# Side-chain substitutions in a nanobody against a Clostridium DUF3783 protein

The target was a DUF3783 domain-containing protein from Clostridium, or possibly one domain of it, and the binder was a 115-residue nanobody.

Target sequence: MENKSQVLIYGFTNDEISQIKETFNESKIPSILTLSESMAKMKINDIMEGKENLTDDTKLPDEKLVLFNNVSDKKIEKVIPAVIKISNKKPIFAVVTPVSINWSLKYLIEHMIDERSWYLKNNKK

Starting nanobody: QVQLVESGGALVQPGGSLRLSCAASGFTSDIDLMRWYRQAPGKEREWVAGMFEVLYRTSYEDSVKGRFTISRDDARNTVYLQMNSLKPEDTAVYYCNVYDDGDYWGQGTQVTVSS

Structure prediction before any mutation:
């Protein structure tokens, strides 16, 4: 498991990214990594290690992502409301696990979309 | 609009158990966070437990892990905090919090753990 504490973000505007960075600094989040669509085929592990395997032929879903790696639950509970307030569209939130660290960015986002759909179905209104 | 009413606070002996309830009006299944906080006299309010709906998981402050459980009854629009193995340091006013485009707070319920 990667021990480095960091948050990976995708799909935010430059203005939103600036506000998020200020919020994370106040919450003492030590590292923020901005993801791009060119990283779609890269494993989460490789992205966090700073490796490059960029592509221009792979589309990502039109979603915003906030991905926590080794961030305490106390910090996460403060950060989630702050990011939602900044963003005009509710982001997908997730944590890196021993399983998901080996997923590509594209697969992770698609998996989270499926998980959201399953959750909404089972939470009947 | 969301309104929250906590109940279930009581005086209990060390080692005892207690279940707090938080009844919500206007409560929806699309709530982003449901949390319990507590505040002891002369101390700052501290986070105790959270149901992070946007992460599909529950989480706990280290000192209550294994003793406290947060849960939700969607049919009754009620959030619970089951507190087991209570200790004197758990004495506090317990507050329910819901985040849904803003924080909503209840008025609190007193828990006292004393022999």
């Amino acid at each position: 498991m990667e021990n480095k504490s960091q948050v990976l973000i995708y799909g935010f505007t430059n203005d939103e990214i600036s506000q998020i960075k200020e919020t994370f600094n106040e919450s003492k989040i030590p590292s923020i990594l901005t993801l791009s669509e060119s990283m779609a085929k890269m494993k989460i592990n490789d992205i966090m290690e700073g490796k490059e395997n960029l592509t221009d032929d792979t589309k990502l879903p039109d979603e915003k992502l906030v991905l926590f790696n080794n961030v305490s639950d106390k910090k996460i509970e403060k950060v989630i409301p702050a990011v939602i307030k900044i963003s005009n569209k509710k982001p997908i939130f997730a944590v890196v696990t021993p399983v998901s660290i080996n997923w590509s960015l594209k697969y992770l986002i698609e998996h989270m979309i499926d998980e959201r759909s399953w959750y909404l179905k089972n939470n009947k209104k | 609009q969301v309104q929250l009413v906590e109940s279930g606070g009581a005086l209990v002996q060390p080692g005892g158990s207690l279940r707090l309830s938080c009844a919500a009006s206007g409560f929806t299944s699309d709530i982003d966070l449901m949390r319990w906080y507590r505040q002891a006299p002369g101390k700052e309010r501290e986070w105790v437990a959270g149901m992070f709906e946007v992460l599909y998981r529950t989480s706990y402050e280290d000192s209550v892990k294994g003793r406290f459980t947060i849960s939700r009854d969607d049919a009754r629009n009620t959030v619970y905090l089951q507190m087991n193995s209570l200790k004197p340091e758990d004495t506090a006013v317990y507050y329910c919090n819901v985040y849904d485009d803003g924080d909503y707070w209840g008025q609190g319920t007193q828990v006292t753990v004393s022999s």

The site on the target comprised a helical stretch (D73, K74, I76, E77, I80, P81, I84 and K85), the loop residue K90, a strand (F93, A94 and V95) and further helical residues (E115, R116 and Y119). It mixed hydrophobic surface with charges of both signs.

All structures and effects here were computed by comparing predicted interfaces, and none was measured. Each mutant was built on and compared with the parent, meaning the best design up to that point. Substitutions always refer to the nanobody, which is numbered sequentially rather than by an antibody scheme.

## Mutant 1: R35Y

In the starting nanobody, R35 of CDR1 formed a salt bridge with the target's E77 and a hydrogen bond to its backbone. With tyrosine in its place, predicted affinity was lower. The model could not place the mutant confidently, so its contacts are unknown. A rigid ring may have fitted poorly where a flexible side chain had lain.

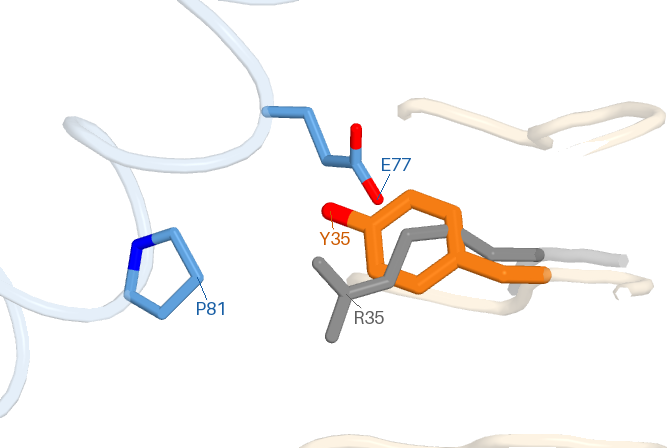
R35Y beside the target's E77 and P81, with the old side chain in gray, the new one in orange and target residues in blue. Here and below, any dashes link polar atoms that lie close in one sampled model; the text counts only contacts that most of the models share.

## Mutant 2: D32E + S59R

D32, in CDR1, lay against the target's I84 and K90 and formed a salt bridge with the lysine. S59, in CDR2, touched and hydrogen-bonded to the target's D73. The double mutant came out behind in the prediction and had no reliable binding geometry. Both new charges looked suitable, but either longer side chain could have overshot its partner.

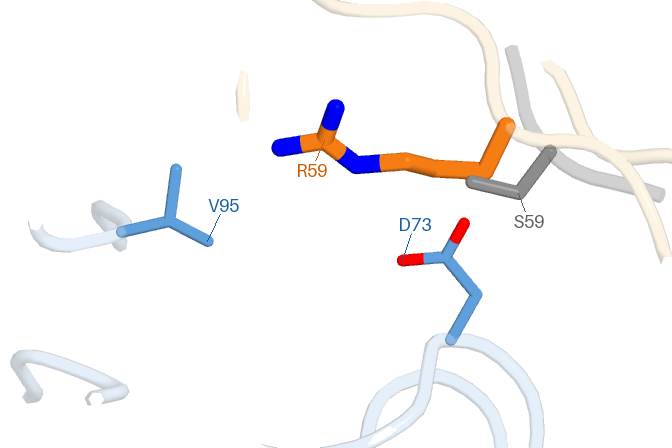
S59R with the target's D73 and V95.

## Mutant 3: R35Q + Y99F

R35 paired with the target's E77, while Y99 of CDR3 rested on the target's P81 and I84. This mutant was predicted to bind better and became the parent.

Q35 only grazed E77, so the salt bridge was dispensable in this combination. F99 kept both of the tyrosine's contacts and added K85. A ring without a hydroxyl may suit this largely nonpolar patch, although the gain cannot be assigned to either substitution alone.

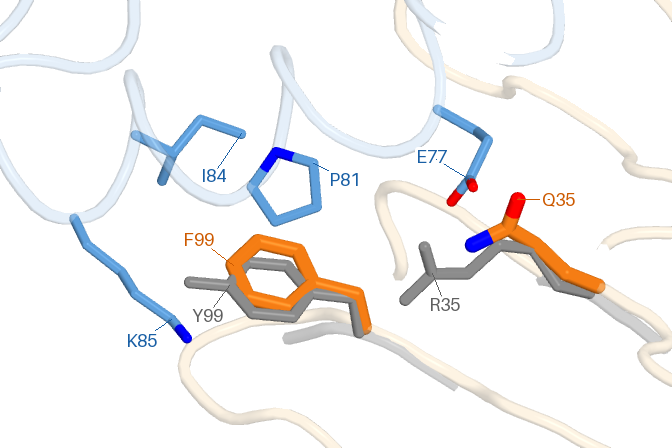
Y99F and R35Q with the target's E77, P81, I84 and K85.

## Mutant 4: G50Y

G50, in CDR2, had no side chain and no consistent contact with the target. Adding a tyrosine lowered predicted affinity.

Y50 lay against the target's D73 and hydrogen-bonded to it, but the whole nanobody shifted. Its D32 left the target's I84 and K90 for E77, gaining a backbone hydrogen bond at the price of bringing two negative charges together. Its L33 traded the target's I80 for D73. The ring apparently lacked room among its neighbors in this parent.

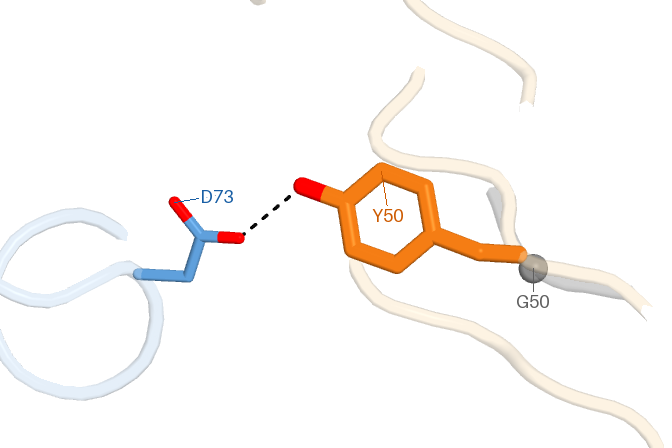
G50Y near the target's D73, with the old binder laid onto the new pose.

## Mutant 5: Q35N + F99L

Q35 brushed the target's E77, and F99 spanned its P81, I84 and K85. With both replaced by smaller residues, predicted affinity was much lower. N35 still made only glancing contact with E77, while L99 reached P81 alone. The reduced coverage of the helix is a plausible cause, though the asparagine may have contributed.

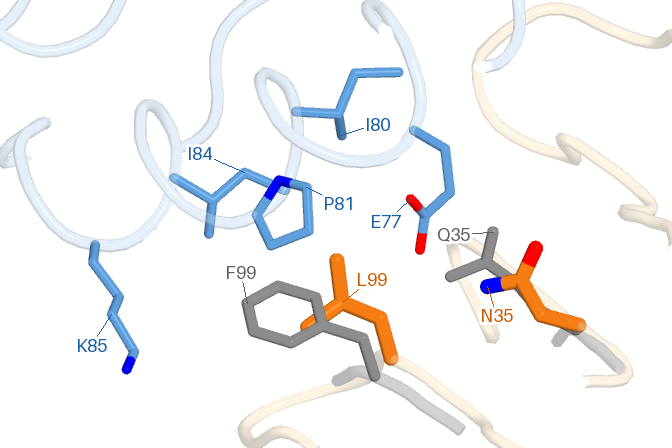
F99L and Q35N with the target's E77, I80, P81, I84 and K85.

## Mutant 6: F52N + F99Y

F52 of CDR2 covered the target's D73, I76 and E77, and F99 sat on its P81, I84 and K85. The mutant fell far behind in the prediction, with no trustworthy pose. Tyrosine at 99 had been compatible with a pose in the starting design, so suspicion falls more on F52N, which may have left a gap that nothing filled.

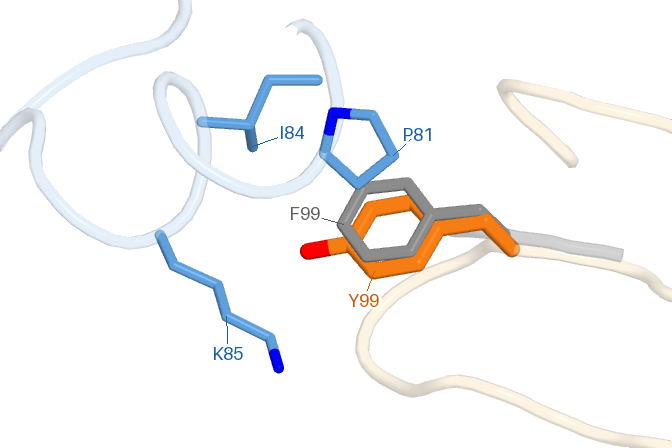
F99Y with the target's P81, I84 and K85.

## Mutant 7: Q35D + R57G + F99W

Q35 lay at the edge of the target's E77, R57 of CDR2 formed a salt bridge with its D73, and F99 covered its P81, I84 and K85. The triple mutant was predicted to bind much worse, and its placement was uncertain. It put an acid near E77, removed the positive partner of D73 and enlarged the ring at 99. Any of these could have been responsible.

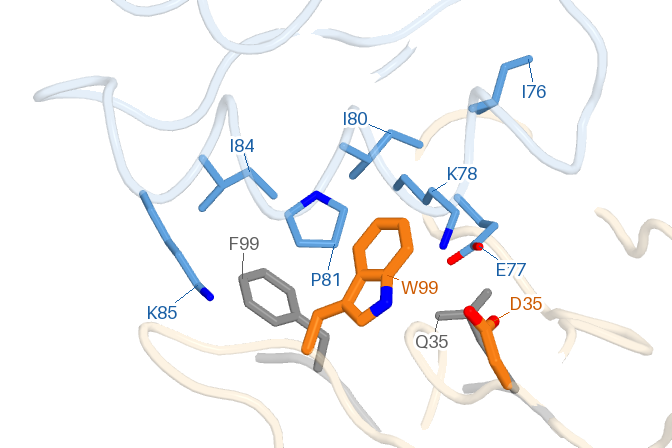
F99W and Q35D among target residues including E77, P81, I84 and K85, with the mutant laid onto the earlier design's pose.

## Mutant 8: V54L

V54, in CDR2, nestled against the target's I80 and F93. Lengthening it to leucine sharply lowered predicted affinity. L54 kept F93 but lost I80, and the nanobody's D32 came away from the target's I84. In these surroundings, the extra carbon seems to have disturbed the seating against the helix, a reminder that a conservative substitution can have a large effect.

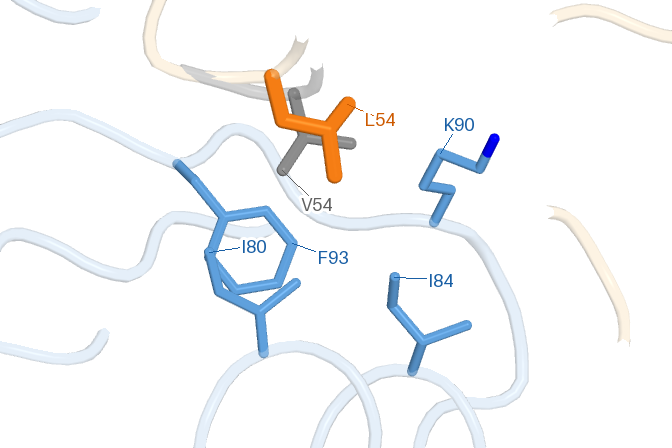
V54L with the target's I80, I84, K90 and F93.

## Mutant 9: D32S + L55V

D32 touched the target's I84 and paired with its K90. L55, in CDR2, bridged the target's helix and strand through I80, F93, A94 and V95. The prediction put this mutant far behind the parent and gave no dependable pose. Serine cannot form the salt bridge and valine has less reach than leucine, so either loss could have mattered.

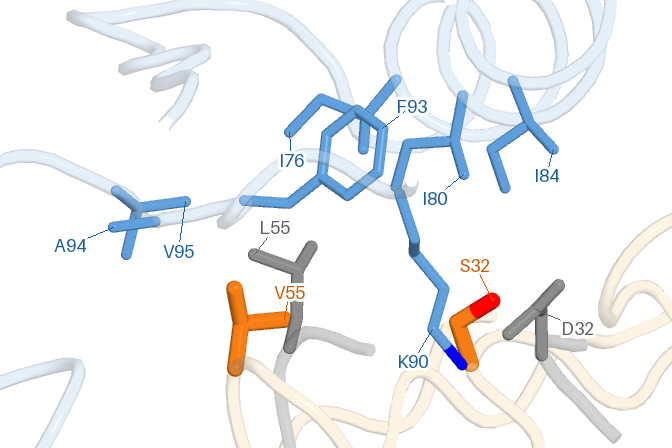
L55V and D32S with the target's I76, I80, I84, K90, F93, A94 and V95.

## Mutant 10: D32L + Y56G

D32 met the target's I84 and K90, while Y56 of CDR2 lay across its E115 and Y119. Predicted affinity was lower for the pair. L32 kept the I84 contact without the salt bridge, G56 made no lasting contact, and the nanobody's F99 lost the target's K85. The interface probably suffered from shedding contacts on both flanks.

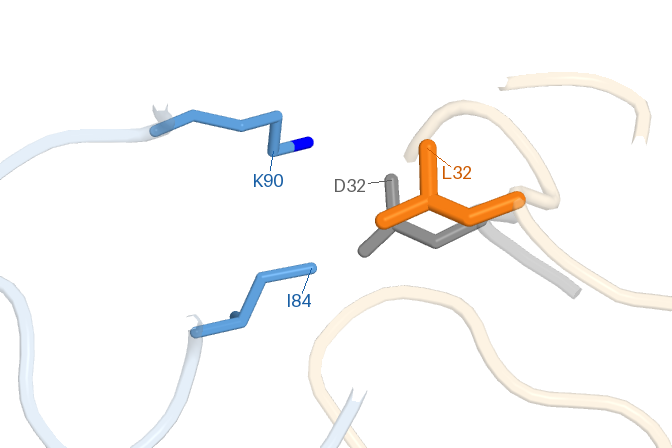
D32L with the target's I84 and K90.

## Mutant 11: L33R + Q35F + Y56W

L33, in CDR1, rested on the target's I80 and P81, Q35 skimmed its E77, and Y56 covered its E115 and Y119. This combination was predicted to bind far worse, and the model found no convincing arrangement. A charge facing I80 and P81 was a likely liability, but the larger side chains at 35 and 56 could also have crowded the interface.

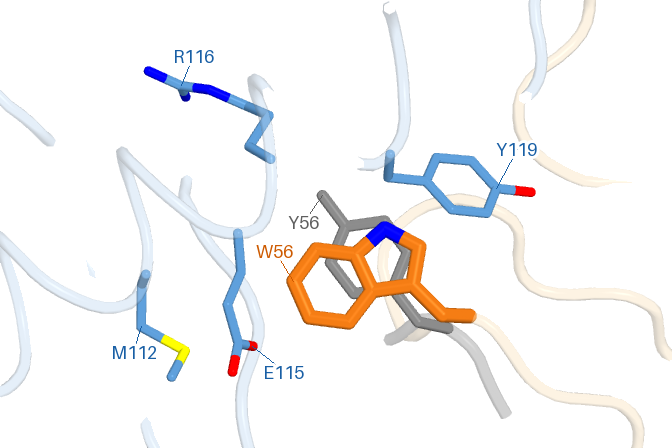
Y56W with the target's M112, E115, R116 and Y119.

## Mutant 12: L55S

L55 contacted the target's I80, F93, A94 and V95. Serine at this position brought a steep drop in predicted affinity and left the pose unresolved. Because the substitution came alone, the effect belongs to position 55. A small polar side chain presumably could not cover the hydrophobic surface that leucine had buried.

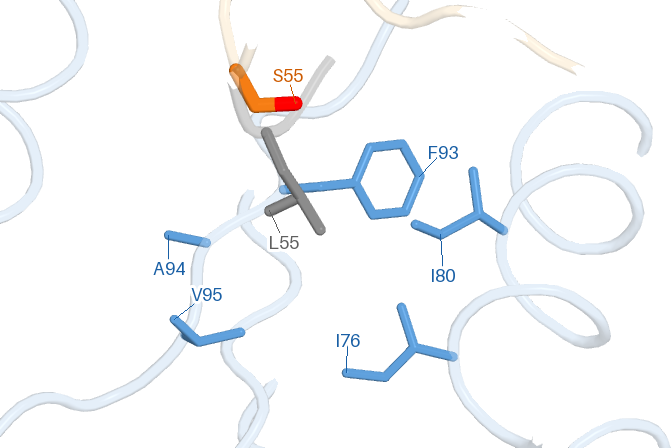
L55S with the target's I76, I80, F93, A94 and V95.

## Mutant 13: D32N

D32 lay on the target's I84 and formed a salt bridge with its K90. Asparagine, similar in shape but neutral, came out far behind in the prediction, without a credible pose. This suggests that the charge mattered. Uncharged L32 had retained a pose in mutant 10, perhaps because leucine offered hydrophobic contact with I84 that asparagine could not.

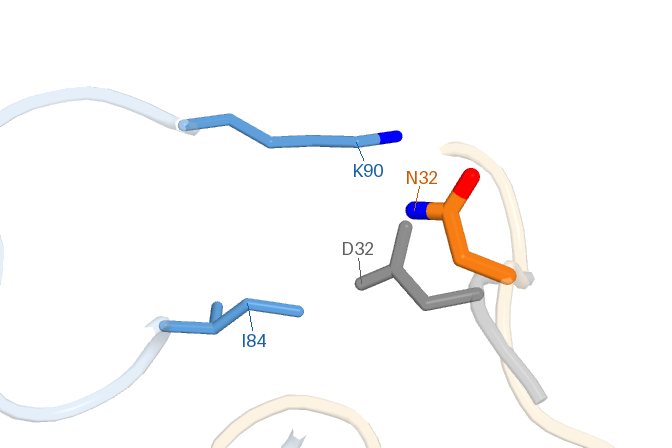
D32N with the target's I84 and K90.

## Mutant 14: D32L + Y56R

In the parent, D32 engaged the target's I84 and K90, and Y56 its E115 and Y119. The mutant was predicted to bind worse. L32 touched both I84 and K90, while R56 formed a salt bridge with E115 but lost Y119. The new ion pair apparently did not make up for losing the old one along with the aromatic contact.

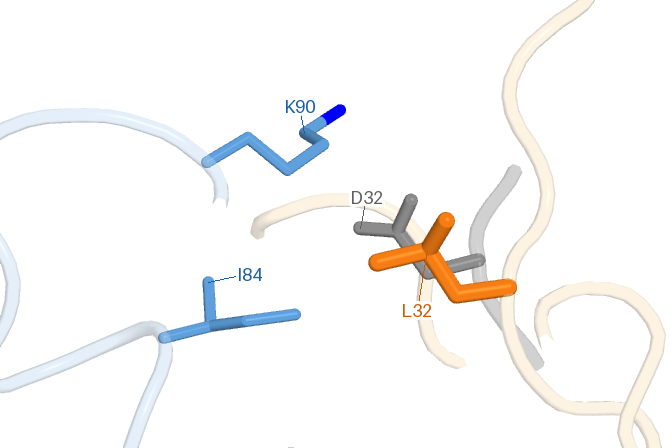
D32L with the target's I84 and K90.

## Mutant 15: E53D + F99G

E53, in CDR2, hydrogen-bonded to the target's Y119, and F99 covered its P81, I84 and K85. Predicted affinity was far lower, and the nanobody could not be positioned with confidence. Glycine removed the entire ring and probably loosened CDR3, while the shorter acid may have fallen short of Y119. Their effects could not be separated.

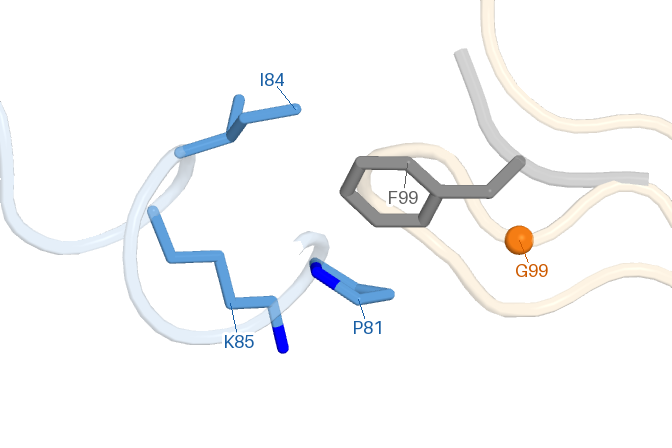
F99G with the target's P81, I84 and K85.

## Mutant 16: D100S

D100 followed F99 in CDR3 and had no persistent contact with the target. The serine mutant came out ahead in the prediction and replaced mutant 3 as the parent. S100 made no persistent contact either, so the contacts do not explain the gain. An indirect effect on loop shape or overall charge is possible.

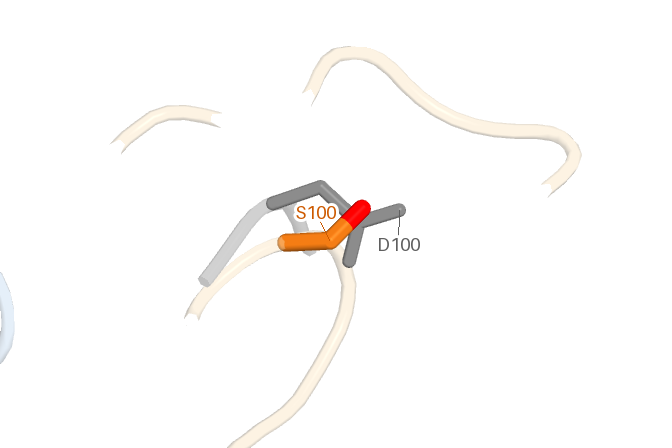
D100S, with no target residue close enough to be drawn.

## Mutant 17: G50Y

G50 still had no regular partner on the target, and the tyrosine was now introduced into the parent carrying S100. Predicted affinity was much lower, and this time no reliable pose emerged. As in mutant 4, the ring may have been too bulky for an otherwise unchanged CDR2.

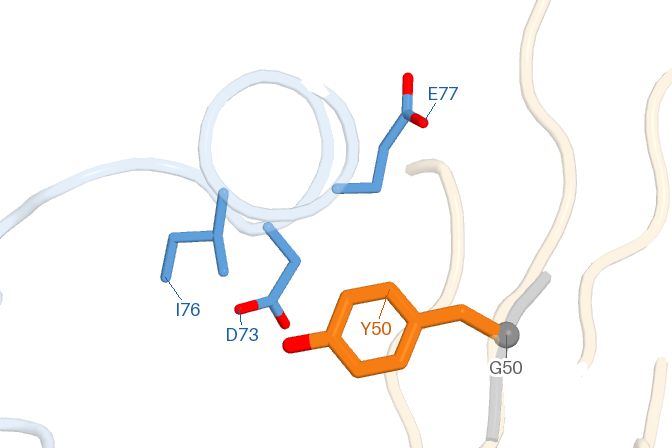
G50Y with the target's D73, I76 and E77, the mutant laid onto the earlier design's pose.

## Mutant 18: G50Y + F52N + V54L

All three positions lay in CDR2. G50 had no stable contact, F52 covered the target's D73, I76 and E77, and V54 touched its I80 and F93. The triple mutant was predicted to bind better and became the parent.

Y50 hydrogen-bonded to D73 and lay against D73 and E77, while N52 only brushed I76 and I80. L54 reached both I80 and F93. Elsewhere, the nanobody's L55 gained I76, its L33 and L55 lost I80, and its D32 lost I84.

Each substitution had earlier lowered predicted affinity, alone or, for F52N, alongside F99Y. A likely explanation is that shrinking residue 52 made room for Y50, which took over much of the old ring's surface, and that the repacked loop accommodated L54. No mutant tested that explanation directly.

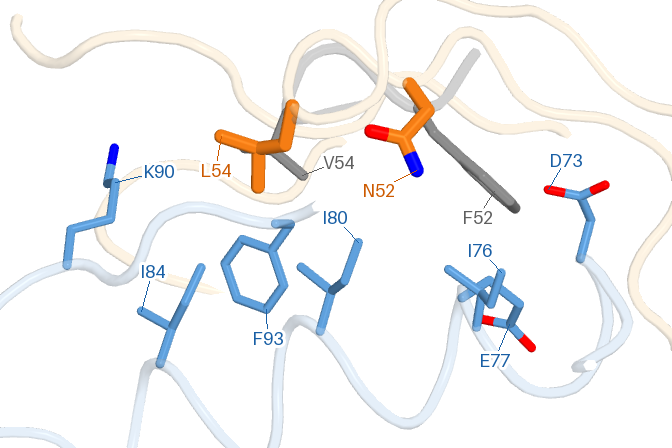
V54L and F52N with the target's D73, I76, E77, I80, I84, K90 and F93.

## The final design

Mutant 18 was the best design overall, carrying R35Q + G50Y + F52N + V54L + Y99F + D100S. Its interface was modelled with confidence, and its predicted affinity was far higher than that of the starting nanobody.

Final nanobody: QVQLVESGGALVQPGGSLRLSCAASGFTSDIDLMQWYRQAPGKEREWVAYMNELLYRTSYEDSVKGRFTISRDDARNTVYLQMNSLKPEDTAVYYCNVFSDGDYWGQGTQVTVSS

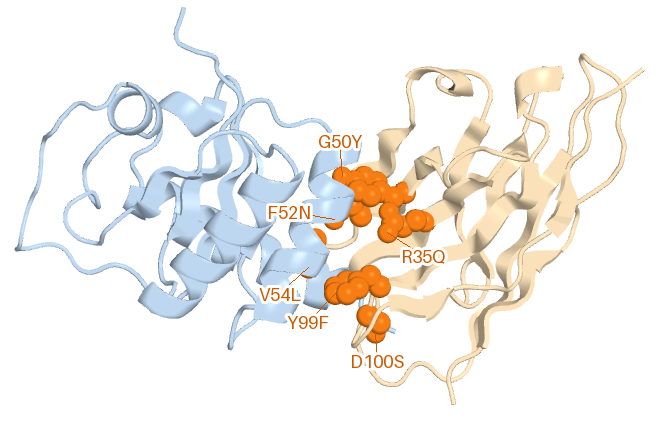
The final complex, with the target in pale blue, the binder in pale orange and side chains that differ from the start as orange spheres.

## What this target wants from a binder

The predictions favor a hydrophobic center. The nanobody's L54 covered the target's I80 and F93, and L55 covered I76, F93, A94 and V95. Along the helix, L33 met P81 and F99 met P81 and I84. Leucine was clearly preferred to serine at 55, and phenylalanine fared best at 99, though its alternatives were tried only in combinations.

Around that center, the predictions favor well-matched polar partners, above all aspartate at 32 for the target's K90. In the final model, the nanobody's Y50, R57 and S59 converged on the target's D73, while E53 and Y56 engaged Y119. The framework residues Y37 and W47, never varied, both contacted the target's E77. Glutamine at 35 and serine at 100 accompanied gains despite making little or no contact.

The changes to avoid, by these predictions, are a small polar residue at 55, loss of the charge at 32, a ring at 35 and, less certainly, removal of the rings at 56 or 99. Positions 50, 52 and 54 are best designed together, since Y50 and L54 were favored only in combination with N52.